# Side-chain requirements of a minibinder against a phosphohistidine phosphatase

The target is a phosphohistidine phosphatase from Gammaproteobacteria, possibly one domain of the full protein: MKTLYLLRHAKSDWNDDQLTDADRPITKRGKRDCQLVAAELQRSGRRFKYVYCSTAKRAQETLKRFQGDSDVFDDAEIIHENAVYTFEAAKLLAWLKELPQSQDSAVVIGHNPALAELANYLYDGKLGHVGTCTFMELEINIEYWDQLRADSAKLTDIIRPKQFR

The starting design is a helical minibinder of 82 residues: MVDLSKLTEKERIDYYSKETRKAKKLVKKAVKEYYKENGLEFNESAAEMYDDLLLDLGFESFIIKGQVSVEEAVDFALSAIF

Predicted starting complex, target first:
Amino acid sequence: MKTLYLLRHAKSDWNDDQLTDADRPITKRGKRDCQLVAAELQRSGRRFKYVYCSTAKRAQETLKRFQGDSDVFDDAEIIHENAVYTFEAAKLLAWLKELPQSQDSAVVIGHNPALAELANYLYDGKLGHVGTCTFMELEINIEYWDQLRADSAKLTDIIRPKQFR
Amino acid sequence: MVDLSKLTEKERIDYYSKETRKAKKLVKKAVKEYYKENGLEFNESAAEMYDDLLLDLGFESFIIKGQVSVEEAVDFALSAIF
């Protein structure tokens, strides 16, 4: 059994056209959404062991807000992973298949459309849209990460910030 | 249109970023014009709501992939609200 947690970074700021994509920060709304989702994860008693965070600034800031607003990552090994900085589900899936087999779970803090398309590829139902700062829990009946395949996951939880606004 | 398989990862990121900015500008402009034509107030809260709805629906990725036109995305966003 593997458990995959997907977190789309919080709402990012598009107002400064001079910033590279990598350097765009999160907005004030994004910071508040982080607080709401992080609080719910903490209230549910979640403690994560491995976190792979995109190297994009907006993902790094999302991680920092979750660390400041909750204890959910206090025991986690945090890995800043450039391979997670991708908009392509196929690249993200290929990288997931190479995760250490000793890890039974992973949190991925990444980007759309890669996250949404990956989640819809793995989950056998209809997920719909994946907004900013959406957390998804996928339970996958596999022994090894390289066994990830279409329709192999159950969506056991989804937390959207608009549920708490 | 653009063959993404011939681009480096950095070039793909830049392409997605540029197309997202273009799509956001066009959709926002069309929604603002709709509000104005119908006597609706397009304040900062309304603008954020539409922006979040369109991004949360993922229409920028559909537009980039040529699966949905900007016009179709605008029509969908307006019909989803009204």
């Amino acid at each position: 059994m593997k458990t995959l947690y997907l977190l789309r970074h919080a709402k990012s700021d598009w107002n400064d056209d001079q910033l590279t994509d990598a350097d765009r920060p999160i907005t004030k709304r994004g910071k508040r959404d982080c607080q709401l989702v992080a609080a719910e994860l903490q209230r549910s008693g979640r403690r994560f062991k491995y976190v792979y965070c995109s190297t994009a600034k907006r993902a790094q800031e999302t991680l920092k807000r979750f660390q400041g607003d909750s204890d959910v990552f206090d025991d986690a090994e945090i890995i800043h992973e450039n391979a997670v900085y991708t908009f392509e589900a196929a690249k993200l899936l290929a990288w997931l298949k190479e995760l250490p087999q000793s890890q039974d779970s992973a949190v991925v803090i990444g980007h759309n459309p890669a996250l949404a398309e990956l989640a819809n590829y793995l989950y056998d139902g209809k997920l719909g849209h994946v907004g900013t700062c959406t957390f998804m829990e996928l339970e996958i009946n596999i022994e090894y990460w390289d066994q990830l395949r279409a329709d192999s996951a159950k969506l056991t939880d989804i937390i959207r910030p608009k549920q708490f606004r | 249109m653009v063959d993404l398989s011939k681009l480096t990862e950095k070039e793909r990121i830049d392409y997605y970023s540029k197309e997202t900015r273009k799509a956001k500008k066009l959709v926002k402009k069309a929604v603002k014009e709709y509000y104005k034509e119908n006597g609706l107030e397009f304040n900062e809260s309304a603008a954020e709501m539409y922006d979040d709805l369109l991004l949360d629906l993922g229409f920028e990725s559909f537009i980039i992939k040529g699966q949905v036109s900007v016009e179709e995305a605008v029509d969908f966003a307006l019909s989803a609200i009204f």

The site is formed largely by loops of the target. It offers the aromatic side chains of W14, Y85 and F87, basic residues including R8, K11 and R29, and acidic residues including D17, D21, E88 and E117. All structures and effects on binding described here come from computation, and none from experiment. Each mutant is made from, and compared with, the best design so far.

## 1. Positions 20, 28 and 50

The first mutant combines T to I at position 20, K to L at position 28 and Y to H at position 50, and predicted binding is greatly improved. In helix 1, I20 lies against target W14 as threonine did, and its wholly nonpolar side chain may suit the indole ring better. Positions 28 and 50 have no lasting contact before or after.

Elsewhere, binder D14 gains a hydrogen bond to the backbone of target D21, binder E60 gains one to target W14, and binder L55 meets target K11. No single substitution can be credited, and all three are carried forward.

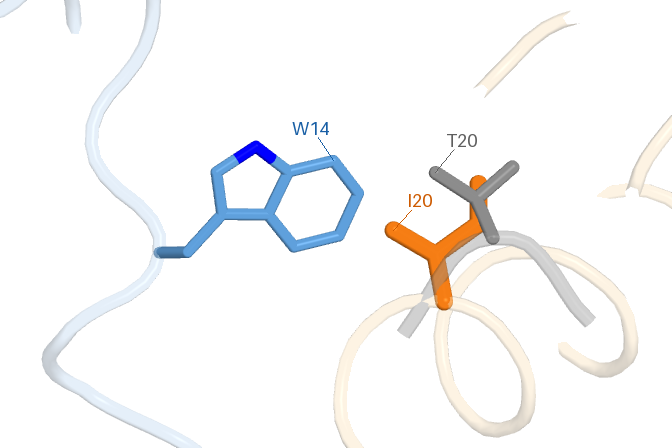
T to I at position 20 beside target W14, with the old side chain in gray, the new one in orange and the target residue in blue. Throughout, dashed lines are the polar contacts of just the one model drawn; only those that persist from model to model count as bonds in the text.

## 2. Positions 9, 13, 20 and 55

Changing E to I at position 9, I to D at position 13, I to F at position 20 and L to V at position 55 is computed to be strongly unfavorable. The mutant cannot be placed reliably on the target, so only the former contacts offer clues. Binder E9 bonded to target T86 and K91 through a carboxylate that isoleucine lacks. Binder I13 rested against target D21, Y85 and F87, where aspartate would bring a charge near another acid and two rings. Either loss could contribute, and the set is discarded.

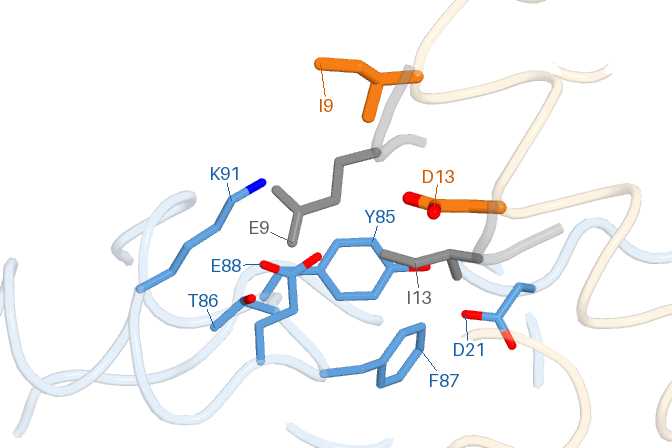
E to I at position 9 and I to D at position 13, with target D21, Y85, T86, F87, E88 and K91.

## 3. Positions 17, 52 and 60

With S to E at position 17, D to E at position 52 and E to I at position 60, predicted binding is sharply reduced. No dependable arrangement of the complex emerges. The small binder S17 sat against target D21, which might repel a glutamate. Binder D52 paired with target K11 and R29, and a longer acid may fit differently. Isoleucine can reproduce neither the salt bridge from binder E60 to target R8 nor its hydrogen bond to target W14. None of these substitutions is kept.

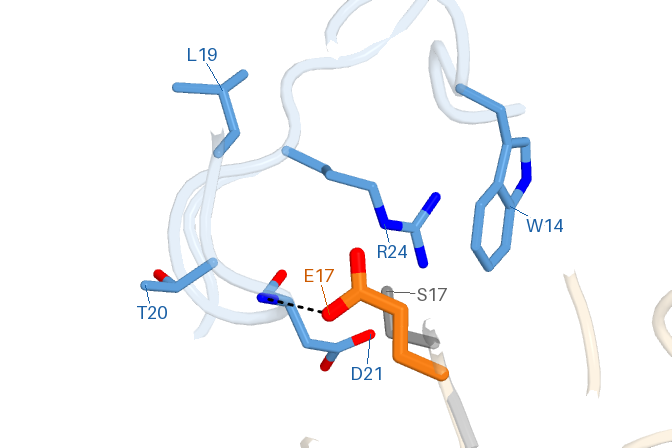
S to E at position 17, with target W14, L19, T20, D21 and R24.

## 4. Positions 12, 14, 48 and 61

This mutant carries R to M at position 12, D to G at position 14, E to D at position 48 and S to G at position 61, and predicted binding is greatly reduced. Its placement on the target is uncertain. Methionine cannot keep the salt bridge from binder R12 to target E88, and glycine removes the side chain that bonded to the backbone of target D21. The glycines may also loosen helices 1 and 3. The mutant is set aside.

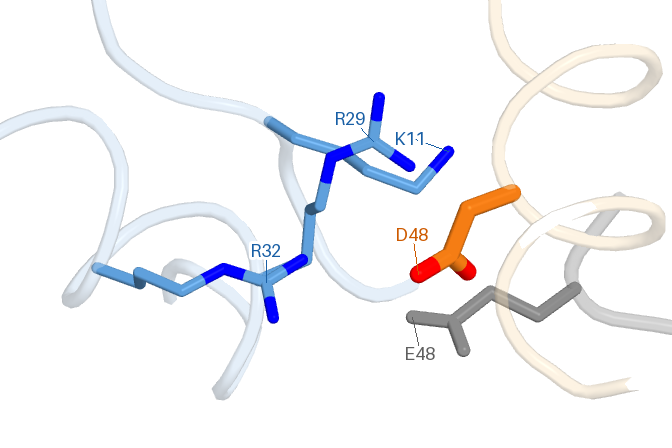
E to D at position 48, with target K11, R29 and R32.

## 5. Position 55

Substituting L to D at position 55 is computed to be favorable. Leucine, in helix 2, rested against target K11 and T132. Aspartate retains the bond from its own backbone to target H129, forms salt bridges with target R8 and K11, touches G131 and hydrogen-bonds to both the side chain and backbone of T132. This cluster of positive charges and hydrogen-bond donors appears to suit a carboxylate better than a hydrocarbon. Binder S17 also gains a hydrogen bond to target D21, while binder E60 loses its bond to target W14. D55 is retained.

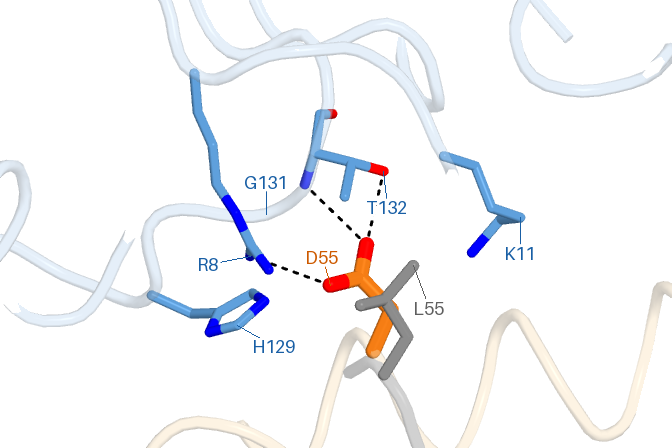
L to D at position 55, with target R8, K11, H129, G131 and T132.

## 6. Position 67

After Q to K at position 67, predicted binding is essentially unchanged. Neither side chain at this loop position engages the target persistently, so the added charge probably has no partner. The design keeps Q67.

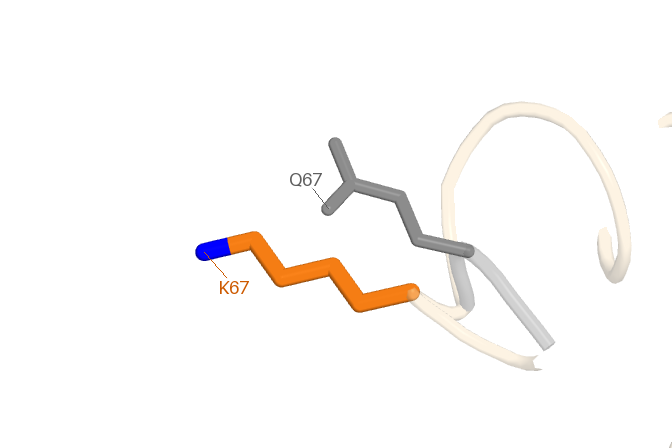
Q to K at position 67, with no target residue near enough to be drawn.

## 7. Positions 10, 24, 44 and 51

Together, K to W at position 10, K to W at position 24, E to Q at position 44 and D to Q at position 51 reduce predicted binding. Binder W10 keeps the contact with target Y85 and adds N82, binder W24 stays against target W14, and position 44 remains out of contact. Binder Q51 still touches target K11 but loses the salt bridge. That loss is a plausible cause, although the bulky tryptophans cannot be excluded. The set is not adopted.

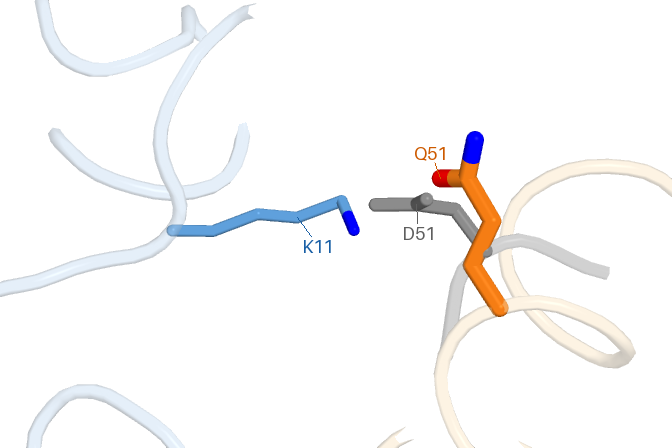
D to Q at position 51, with target K11.

## 8. Positions 10, 14, 56 and 65

The combination of K to L at position 10, D to V at position 14, D to H at position 56 and K to R at position 65 is computed to be highly unfavorable. Binder L10 loses contact with target Y85, and V14 cannot bond to the backbone of target D21. Binder H56 gives up a salt bridge to target K162 and only grazes H129. Binder R65 preserves the pairing with target E117 and adds a hydrogen bond to the backbone of F87, but the losses apparently dominate. Nothing is carried forward.

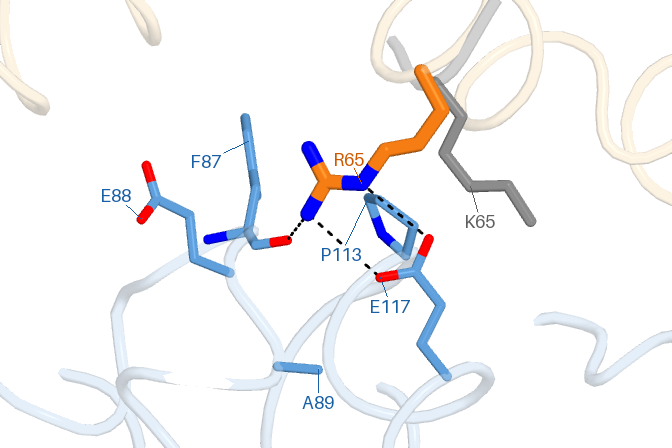
K to R at position 65, with target F87, E88, A89, P113 and E117.

## 9. Positions 14, 48 and 56

When D to T at position 14 accompanies E to Q at position 48 and D to Q at position 56, predicted binding is reduced. Three acids become neutral. The hydrogen bond to the backbone of target D21 and the salt bridges to target R29 and K162 disappear, as does the bond from binder S17 to target D21. Weaker attraction to the target's basic residues may be part of the cost. The best design so far stands.

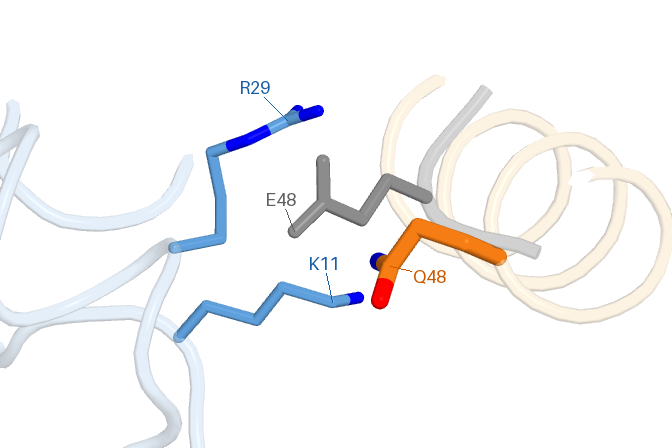
E to Q at position 48, with target K11 and R29.

## 10. Positions 53, 56, 66 and 80

This mutant carries L to K at position 53, D to E at position 56, G to S at position 66 and A to V at position 80, and predicted binding is improved. The contacts do not explain why. Positions 53, 66 and 80 have no stable target partner in either form, and binder E56 merely brushes target H129 and K162, where aspartate had a salt bridge to K162. That bridge therefore seems dispensable. All four substitutions enter the best design so far.

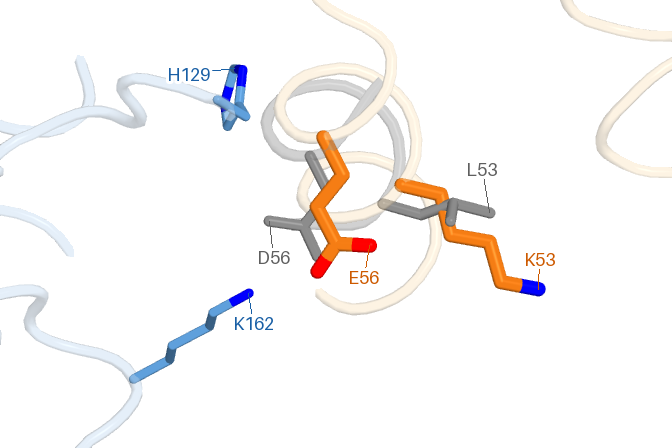
D to E at position 56 and L to K at position 53, with target H129 and K162.

## 11. Positions 14, 21 and 55

Introducing D to T at position 14, R to S at position 21 and D to L at position 55 is computed to be unfavorable. Binder T14 again fails to bond to target D21. Binder S21 still touches target W14 but lacks arginine's hydrogen bonds to the backbone of W14 and D16. Restoring leucine removes the salt bridge to target R8 and the bond to the backbone of T132. The outcome agrees with the preference for aspartate in mutant 5, though all three changes may contribute. They are dropped.

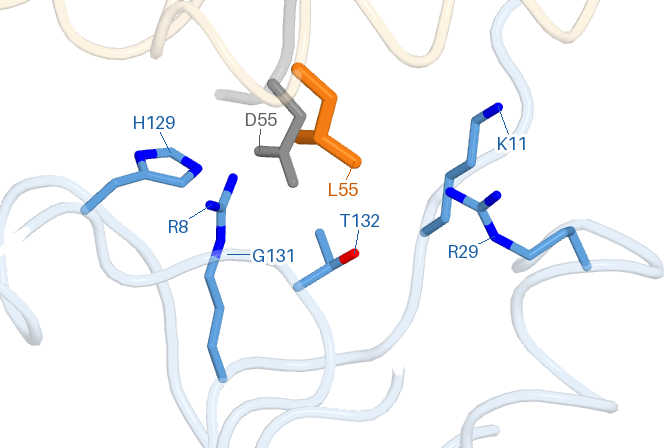
D to L at position 55, with target R8, K11, R29, H129, G131 and T132.

## 12. Positions 10, 13, 21 and 58

With K to E at position 10, I to M at position 13, R to K at position 21 and G to P at position 58, predicted binding is greatly reduced. Binder E10 loses lysine's hydrogen bond to target N82, and M13 exchanges contact with target D21 for T86. Binder K21 pairs with target D17 but no longer bonds to the backbone of D16. Proline may constrain the loop at position 58, and nearby binder D55 switches its salt bridge from target R8 to K11. These effects cannot be separated, and the mutant is discarded.

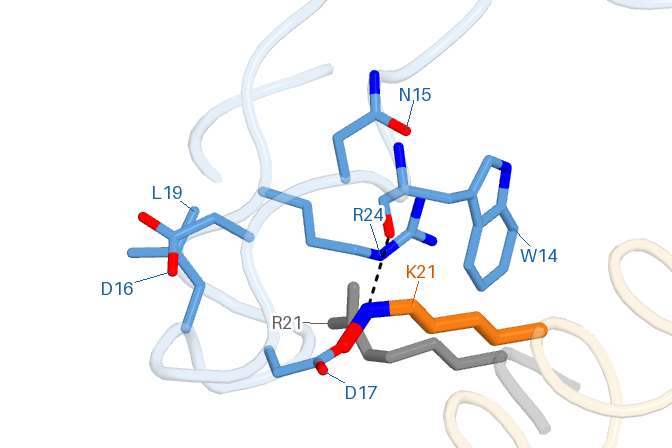
R to K at position 21, with target W14, N15, D16, D17, L19 and R24.

## 13. Position 20

On its own, I to F at position 20 is computed to be strongly unfavorable. Phenylalanine still meets target W14, but binder K24 loses contact with that residue. Further off, binder D52 loses its salt bridge to target K11, and binder D55 its bond to the backbone of target T132. The larger side chain may shift the binder enough to disturb helix 2, and could also have contributed to the outcome of mutant 2. I20 stays.

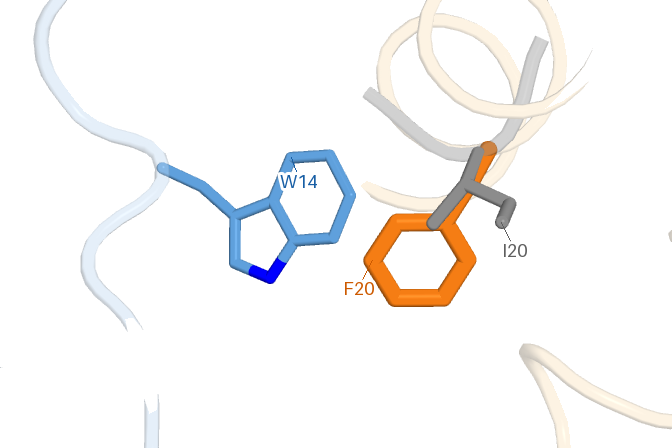
I to F at position 20, with target W14.

## 14. Position 16

Changing Y to F at position 16 leaves predicted binding about the same. Tyrosine lay against target F87, whereas phenylalanine makes only marginal contact. The hydroxyl group and the closer packing appear to contribute little. Y16 is kept.

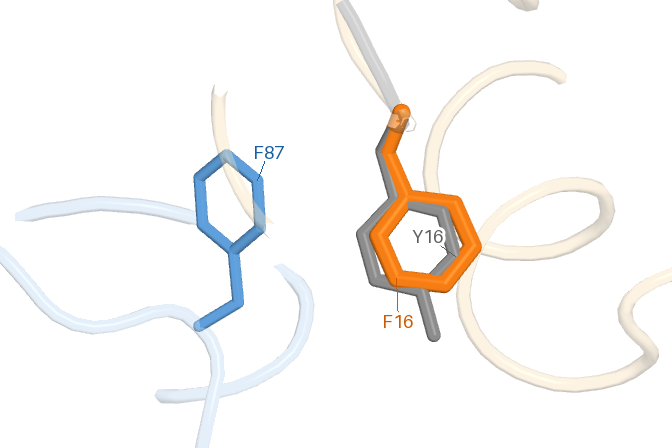
Y to F at position 16, with target F87.

## 15. Positions 21, 48 and 58

For R to N at position 21, E to D at position 48 and G to A at position 58, predicted binding is effectively unchanged. Binder N21 stays against target W14 without arginine's hydrogen bonds, D48 preserves the salt bridge to target R29, and A58 has no persistent contact. New interactions, including binder S17 with target R24 and binder D51 with target R29, may offset the losses. The substitutions are not retained.

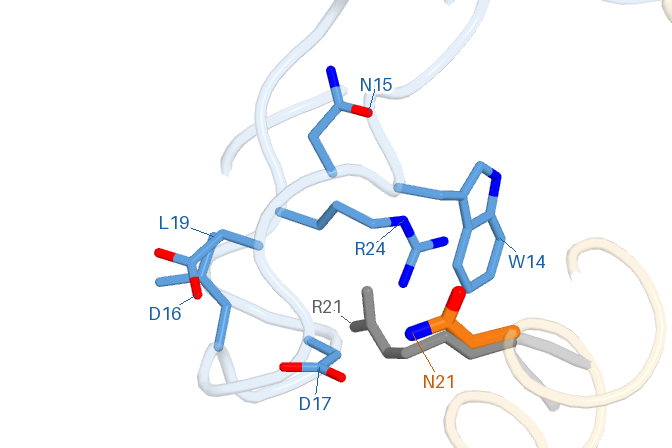
R to N at position 21, with target W14, N15, D16, D17, L19 and R24.

## The resulting design and what the target favors

The best design overall is mutant 10: MVDLSKLTEKERIDYYSKEIRKAKKLVLKAVKEYYKENGLEFNESAAEMHDDKLDELGFESFIIKSQVSVEEAVDFALSVIF

It differs from the start by I20, L28, H50, K53, D55, E56, S66 and V80. Its predicted binding is greatly improved, and its interface is modelled with confidence.

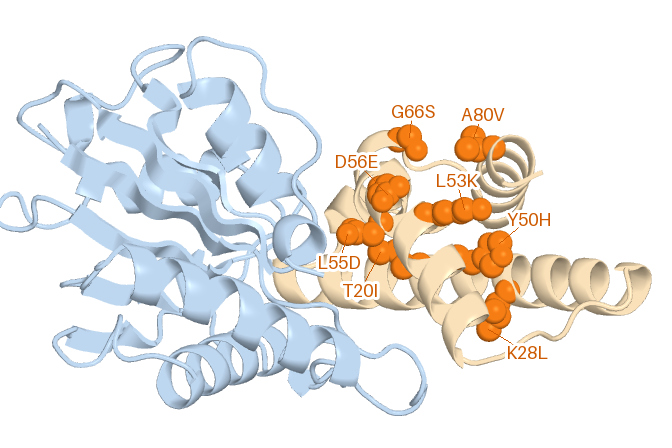
The final complex, with the target in pale blue, the binder in pale orange and side chains that differ from the start as orange spheres.

The predictions favor an acidic binder surface facing target R8, K11 and R29. Aspartate at position 55 has the clearest support, having been tested alone. Acids at positions 48, 51, 52 and 60 supply further salt bridges, and either acid appears acceptable at 48.

On helix 1, the predictions favor medium-sized aliphatic side chains against the target's rings: I20 on target W14 and, with less direct evidence, I13 on target Y85 and F87. Around them, binder E9, R12, D14 and S17 provide polar contacts, while the hydrogen bonds of R21 seem replaceable. On helix 3, binder I64 lies against target F87 and P113, and binder K65 pairs with target E117.

The clearest thing to avoid is phenylalanine at position 20. The combined mutants also argue, less specifically, against neutralizing the acids that face target R8, K11 and R29, replacing binder D14, or placing acids at positions 13 and 17 beside target D21.